Mutating a minibinder against a Xanthocytophaga STAS domain protein

The target was a STAS domain-containing protein from Xanthocytophaga, or possibly one domain of it.

Target sequence: MSKGVDIICNDQAEGVAQLTISGNLTLRNATTVKQALIEAQDKYKYLSVLLSEVNALDVSVIQIIMAAKSSNPAIQWNITLSDDIQTLLVRAGLTL

Starting binder: SKSVLERFEELLRENGGKSSAEEIAKIFIEILEAALKEKAPREERRAIISKMFDFLREKLKKLKSLSDIDNPYDGIGMAEKVTELFWRLLRA

In silico complex, binder last:
Amino acid sequence: MSKGVDIICNDQAEGVAQLTISGNLTLRNATTVKQALIEAQDKYKYLSVLLSEVNALDVSVIQIIMAAKSSNPAIQWNITLSDDIQTLLVRAGLTL
Amino acid sequence: SKSVLERFEELLRENGGKSSAEEIAKIFIEILEAALKEKAPREERRAIISKMFDFLREKLKKLKSLSDIDNPYDGIGMAEKVTELFWRLLRA
């Protein structure tokens, strides 16, 4: 659905995975995103998280990303955001 | 009289260290509504939002686990209002 979030976990090697999160990273989907991150970091020793094709982003998911970075600094993050979303983050003084 | 940012700073000094997630959300809503209503200048709006995220970032430093997020935005009604006001202020 156009208001949903898509989460794909690709097993790349023994204990290594990439978690791809796309779509609507909003309050409606925030618990889903949080649980996917918890499960992936518990299952894989080496985890990368890719955000791509992000249609919407709000404070609830930003908070989850910030918390994940703080609690598990070993996660490798690759975050691609549209110019519009990036502009709003810059206005807010945020770097993800 | 005091700017919206000055009032926000006072509220955080008075309440920030001991406030519940619900109390923080009410403060954020009050300040965001005031900034919109009073047409705070763009630089002040940026400062207000930056301080909101600084406050959230400091609370997140105390978390032991992602599952322990004390998120004032977990309730759909409360979180939707803060989110709506936040983006309205940034876009204005």

Every structure and binding outcome here was predicted by computer, not measured.

The first design changed the binder's phenylalanine 53 to isoleucine, alanine 79 to arginine and phenylalanine 86 to glutamate. The old residues touched target Leu94, Leu27 and Val59, respectively. Placed in the starting binder, these mutations shifted predicted binding very unfavorably. No reliable complex emerged, plausibly because charges now faced nonpolar side chains. The starting binder remained the baseline, the best design so far.

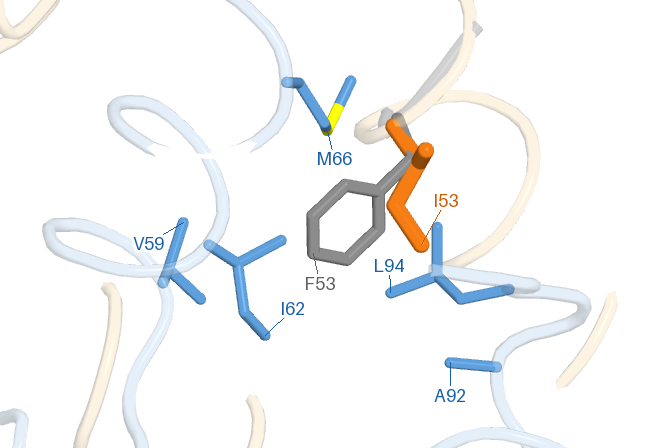
Phenylalanine 53 to isoleucine, overlaid on the baseline pose, with the old side chain gray, the new one orange and target residues, including Val59 and Leu94, blue. Here and below, any dashes link polar atoms that lie close in one sampled model; a bond that most other predictions lack is treated as absent in the text.

Next came leucine 56 to methionine and leucine 66 to alanine. Binder Leu56 grazed target Val59 and Gln63, while binder Leu66 nestled among target Lys34, Leu37, Ile38, Ala67 and Ala68. What the pair did was reduce predicted binding. The binder's placement became uncertain, perhaps because alanine was too small to fill that largely hydrophobic patch.

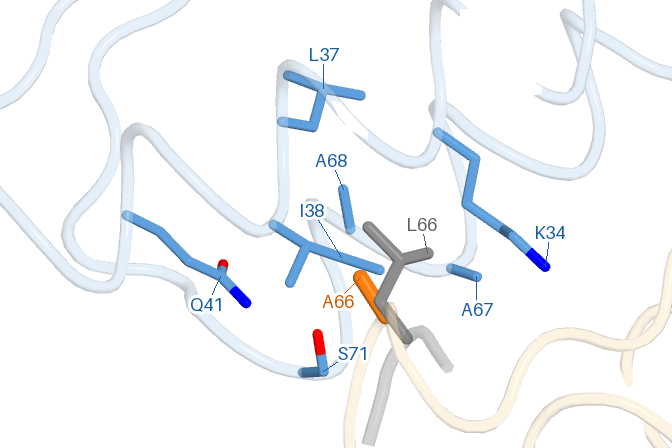
Leucine 66 to alanine, with target Lys34, Leu37, Ile38, Ala67 and Ala68.

The third design combined isoleucine 69 to alanine, tryptophan 87 to arginine and arginine 91 to leucine. The isoleucine lay against target Gln63 and Ala67, the other two against target Leu88. These mutations strengthened predicted binding, and the design became the baseline. Binder Ala69 made a backbone hydrogen bond with target Lys34, and the other new residues kept touching target Leu88. Binder Leu91 also reached the target's own Arg91, so removing a positive charge there may have helped, though no mutation was tested alone.

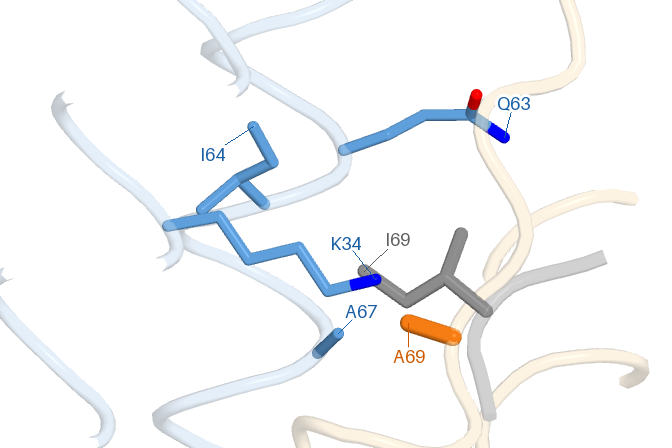
Isoleucine 69 to alanine, with target Lys34, Gln63, Ile64 and Ala67.

Leucine 60 to glutamine replaced a residue that rested on target Met66 and Ala67 and shared a backbone hydrogen bond with target Ser70. When it went in, predicted affinity fell. Glutamine kept only the contact with target Ala67, suggesting that a polar amide suited this nonpolar stretch of helix less well.

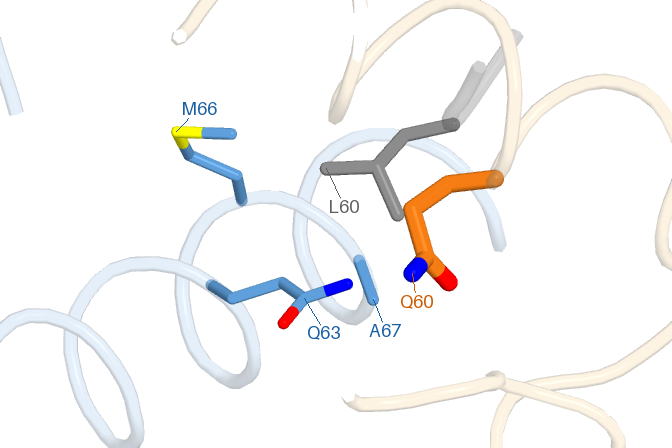
Leucine 60 to glutamine, with target Gln63, Met66 and Ala67.

Another design joined leucine 60 to serine with proline 72 to aspartate and leucine 90 to glycine. Binder Pro72 touched target Gln63, and binder Leu90 sat against target Leu88, Arg91 and Ala92, with a backbone hydrogen bond to that arginine. In the baseline, the set shifted modelled binding unfavorably. The serine retained only target Met66, the aspartate found no stable partner, and the glycine merely brushed target Arg91. Lost hydrophobic surface was the likely cost.

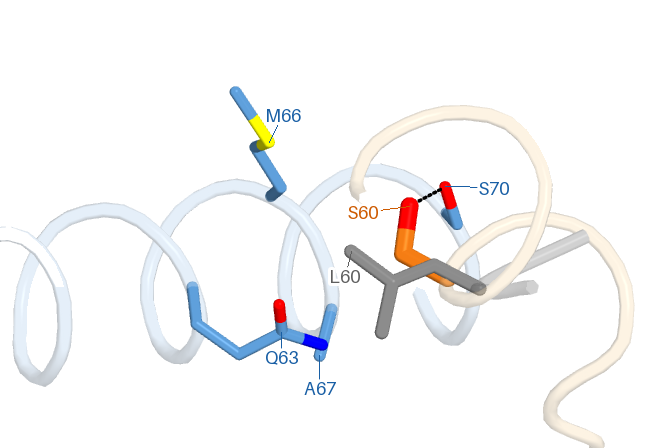
Leucine 60 to serine, with target Gln63, Met66, Ala67 and Ser70.

Serine 65 to leucine, glycine 75 to aspartate and leucine 90 to methionine followed. The serine had skimmed target Ser71, and the glycine target Leu27. Their effect was to reduce predicted binding sharply. Methionine preserved its predecessor's contacts and binder Leu65 met target Ala67 and Ser71, but binder Leu63 and Leu66 both lost target Ala67. The new leucine may have crowded its own loop, and aspartate probably sat poorly beside target Leu27.

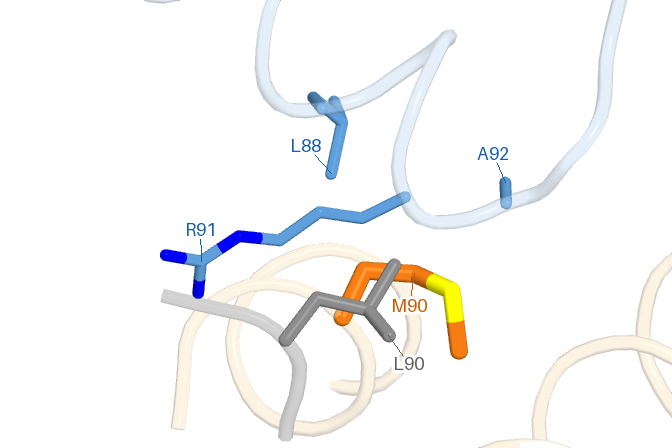
Leucine 90 to methionine, with target Leu88, Arg91 and Ala92.

Leucine 90 to methionine was then paired with arginine 57 to glutamine, at a position in faint contact with target Met66 and Leu94. These mutations greatly weakened computed binding. Binder Gln57 settled on target Met66, while binder Met90 kept target Arg91 but left target Leu88 and Ala92 to binder Phe86. Flexible methionine may have fitted less snugly than branched leucine, although the glutamine could also have been responsible.

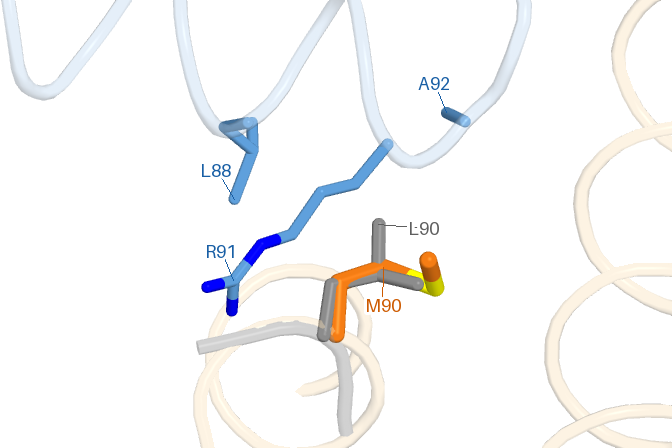
Leucine 90 to methionine in this design, beside target Leu88, Arg91 and Ala92.

The eighth design carried serine 50 to tyrosine, leucine 60 to methionine and leucine 63 to aspartate. Binder Ser50 grazed target Ala92, and both leucines touched target Ala67. With these in the binder, expected affinity fell steeply. No dependable binding arrangement was found. A charge against target Ala67 was one possible cause, and the tyrosine's bulk another.

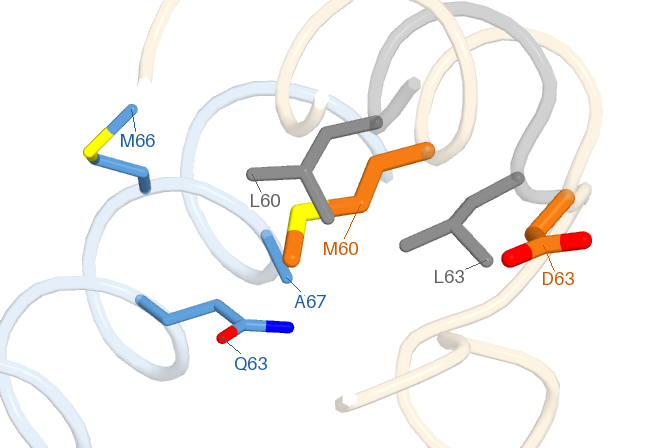
Leucine 60 to methionine and leucine 63 to aspartate, with target Gln63, Met66 and Ala67.

Leucine 60 to isoleucine came with asparagine 71 to phenylalanine, where the asparagine had only brushed target Leu27 and Ser60. Placed in the baseline, they left predicted binding about where it was, and were not kept. Isoleucine still covered target Met66 and Ala67, phenylalanine reached target Ala30 and Ile64, and binder Arg87 formed a salt bridge with target Asp84. Contacts lost by binder Leu63 and Tyr73 may have offset the gains.

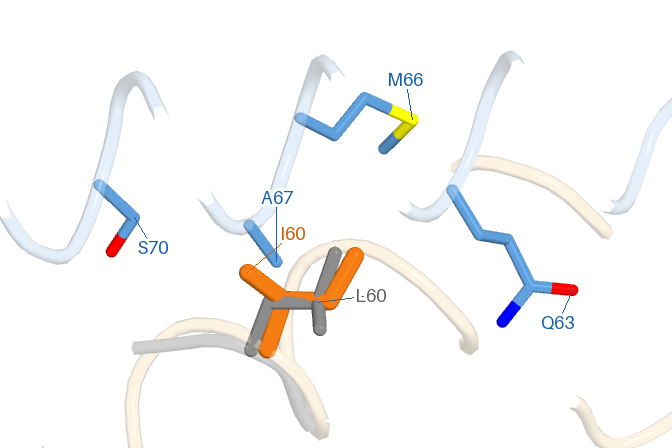
Leucine 60 to isoleucine, with target Gln63, Met66, Ala67 and Ser70.

The next mutations were leucine 56 to methionine, tyrosine 73 to glycine and phenylalanine 86 to leucine. Binder Leu56 skimmed target Gln63 and Met66. Both rings lay on target Val59, and the tyrosine also on target Ser60. What the set did was cut modelled binding severely. Methionine engaged target Gln63, but glycine lost the tyrosine's contacts and leucine hardly reached target Val59, suggesting that this valine needed bulkier cover.

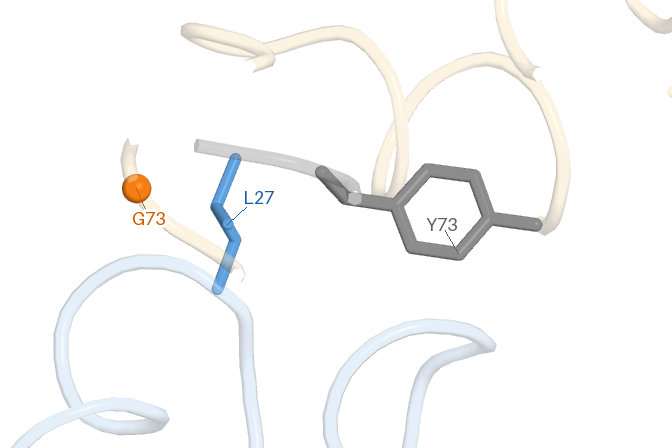
Tyrosine 73 to glycine near target Leu27, with the old binder overlaid on the new pose.

Phenylalanine 86 to arginine and leucine 90 to glutamate altered successive turns of one binder helix, facing target Val59 and target Leu88, Arg91 and Ala92. These charged replacements strongly weakened predicted binding. The complex could not be modelled with confidence. Burying a charge means stripping away its water, which probably outweighed any attraction between the glutamate and target Arg91.

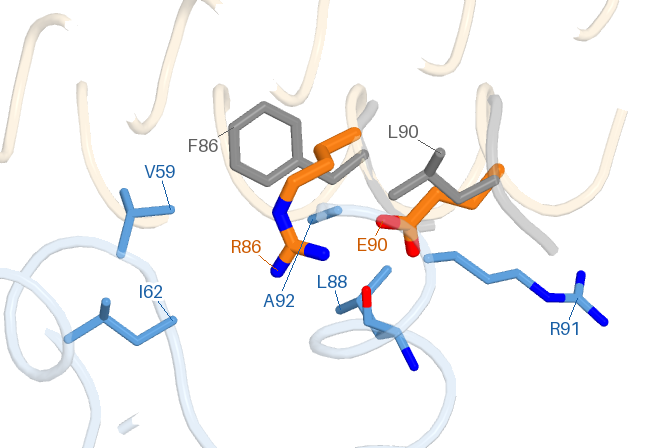
Leucine 90 to glutamate and phenylalanine 86 to arginine, overlaid on the baseline pose, with target Val59, Leu88, Arg91 and Ala92.

Serine 50 to tryptophan and asparagine 71 to tyrosine enlarged two residues in light contact, the first with target Ala92 and the second with target Leu27 and Ser60. When they went in, predicted affinity dropped. Tryptophan met target Gly93, and tyrosine spread over target Lys34, Gln63, Ile64 and Ala67. However, binder Ala69, Tyr73 and Arg87 lost contacts, so the rings may have nudged the binder out of its earlier fit.

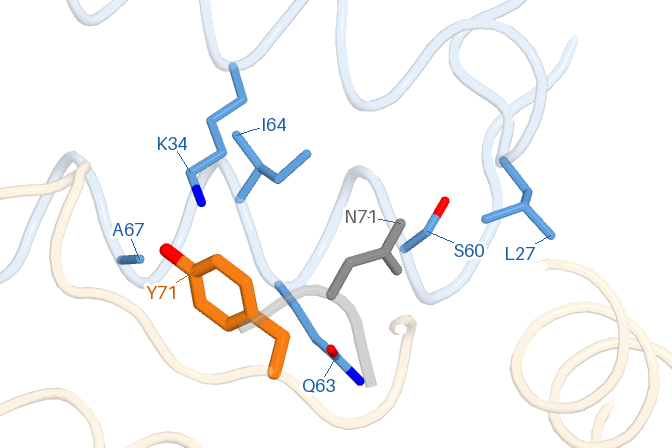
Asparagine 71 to tyrosine, with target Lys34, Gln63, Ile64 and Ala67.

Then came leucine 66 to phenylalanine and leucine 90 to lysine. The former leucine touched target Leu37, Ile38, Ala67 and Ala68, the latter the patch around target Arg91. In the baseline, the pair shifted computed binding very unfavorably, leaving no trustworthy pose. The ring may have been too large for its site, and target Arg91 may have repelled the lysine.

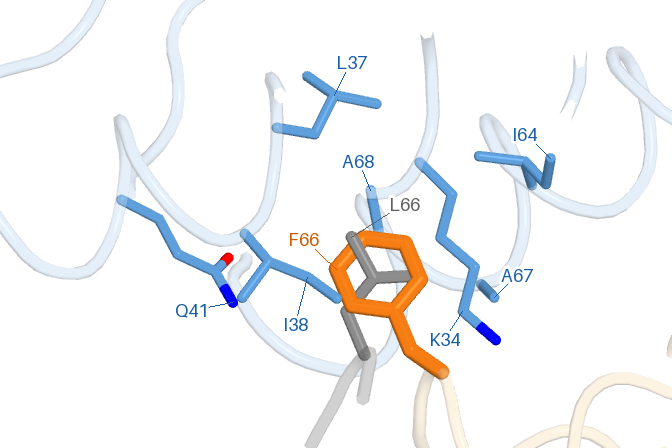
Leucine 66 to phenylalanine, with target Leu37, Ile38, Ala67 and Ala68.

The following design changed arginine 46 to tryptophan, leucine 56 to asparagine and tyrosine 73 to threonine. The arginine had hydrogen-bonded to the backbone of target Arg91, the leucine had grazed target Gln63 and Met66, and the tyrosine had covered target Val59 and Ser60. Their effect was to lower predicted binding greatly. Without a reliable structure, contacts could not explain why.

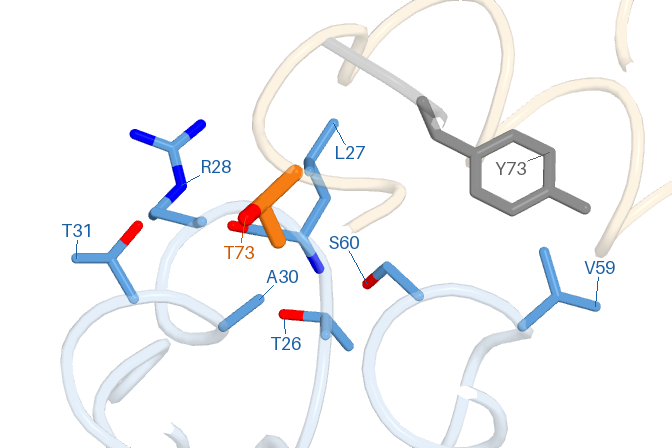
Tyrosine 73 to threonine, overlaid on the baseline pose, with target Leu27, Val59 and Ser60.

Arginine 46 to glutamate, alone, reversed the charge of the residue bonded to the backbone of target Arg91. This mutation strengthened predicted binding and entered the baseline. Glutamate lay against target Arg91 without the old hydrogen bond. Replacing a like charge with an opposite one probably mattered more than that bond did.

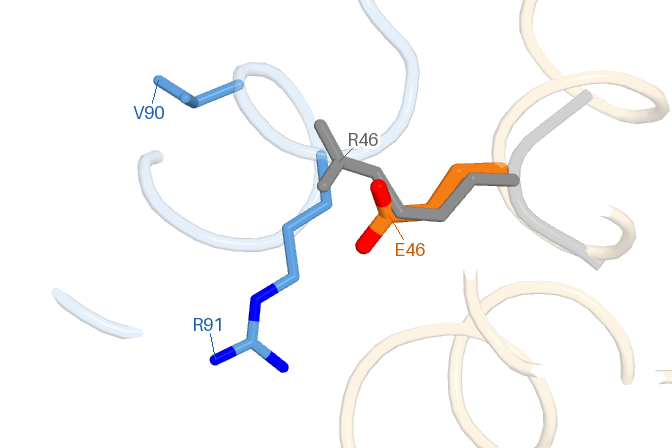
Arginine 46 to glutamate, with target Val90 and Arg91.

Serine 50 to arginine was combined with alanine 79 to serine. Binder Ser50 had brushed target Ala92 and Gly93, and binder Ala79 had rested on target Leu27. With both in the binder, expected affinity rose, and both were carried forward. Binder Arg50 lay along target Ala92 and Gly93 and hydrogen-bonded to the backbone of target Val90 and Arg91, while binder Glu46 gained a salt bridge to target Arg91. The new serine scarcely touched target Leu27. Arginine's long reach toward backbone carbonyls offered a plausible explanation, though the mutations were not separated.

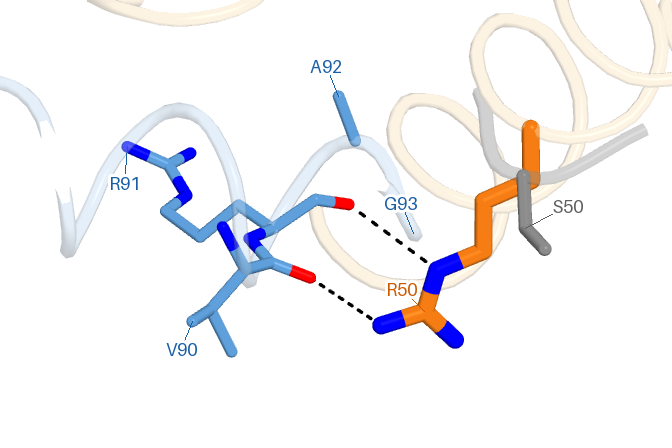
Serine 50 to arginine, with target Val90, Arg91, Ala92 and Gly93.

Leucine 60 to isoleucine returned alongside aspartate 74 to glutamate. The leucine touched target Met66 and Ala67, and the aspartate formed a salt bridge with target Lys34. Together they shifted predicted binding favorably, giving a new baseline. Isoleucine added target Gln63 to the leucine's contacts. Glutamate kept the bridge, leaned on the lysine and made a backbone hydrogen bond with target Gln63. Its extra length may have helped, but the isoleucine could have contributed too.

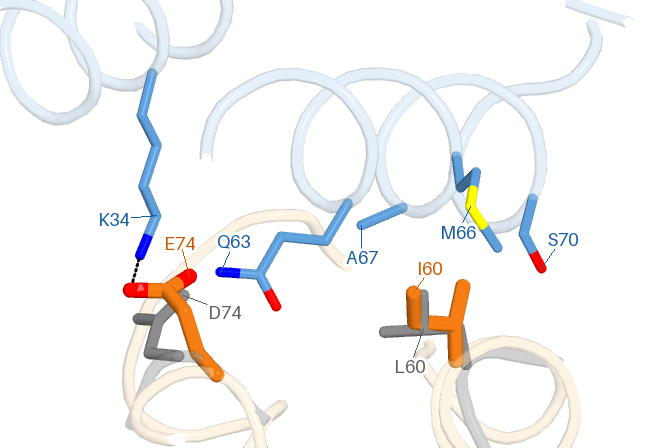
Leucine 60 to isoleucine and aspartate 74 to glutamate, with target Lys34, Gln63, Met66 and Ala67.

Threonine 83 to serine removed a methyl group from a residue set against target Asp58 and Val59. What it did was reduce predicted binding sharply. Serine only skimmed target Leu27, Val59 and Ser60, suggesting that threonine's branch had supplied a close fit.

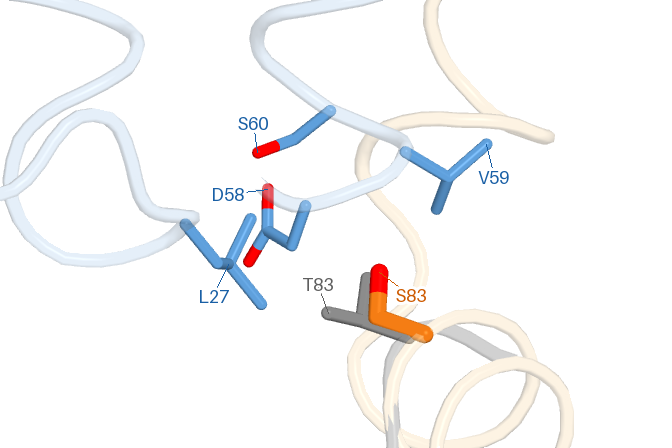
Threonine 83 to serine, with target Leu27, Asp58, Val59 and Ser60.

The best design therefore carried Glu46, Arg50, Ile60, Ala69, Glu74, Ser79, Arg87 and Leu91. It had a confidently modelled interface and was predicted to bind far better than the starting binder.

Final binder: SKSVLERFEELLRENGGKSSAEEIAKIFIEILEAALKEKAPREEREAIIRKMFDFLREKIKKLKSLSDADNPYEGIGMSEKVTELFRRLLLA

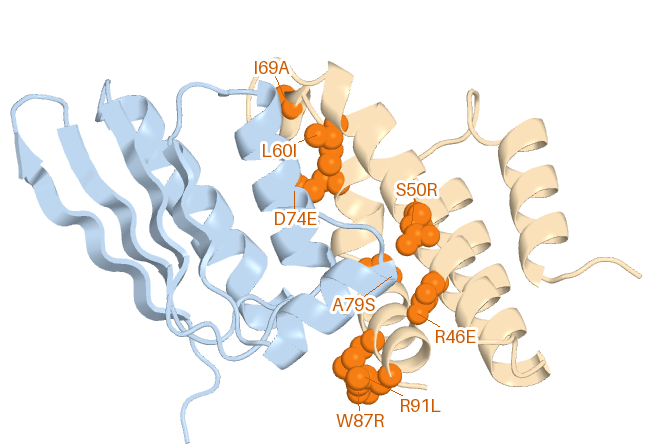
The whole final complex, with the target pale blue, the binder pale orange and side chains that differ from the start as orange spheres.

Overall, the predictions favored closely fitted hydrophobic side chains on the binder: leucine or isoleucine at 60 and leucine at 63 around target Ala67, leucine at 66 against target Leu37 and Ile38, phenylalanines at 53 and 86 around target Val59, and leucine at 90 beside target Arg91. They also favored threonine at 83, against target Asp58 and Val59. Around these, they preferred glutamate at 46 near target Arg91, glutamate at 74 against target Lys34, and arginine at 50 along target Ala92 and Gly93. Only binder positions 46, 60 and 83 were tested singly, so the other preferences were less certain.

The predictions disfavored designs that shrank or charged the hydrophobic anchors, and every design that replaced binder Leu66, Tyr73, Phe86 or Leu90, always alongside other mutations. Designs adding large aromatic rings at binder positions 50 or 71 brought no predicted gain, even when those rings made new contacts.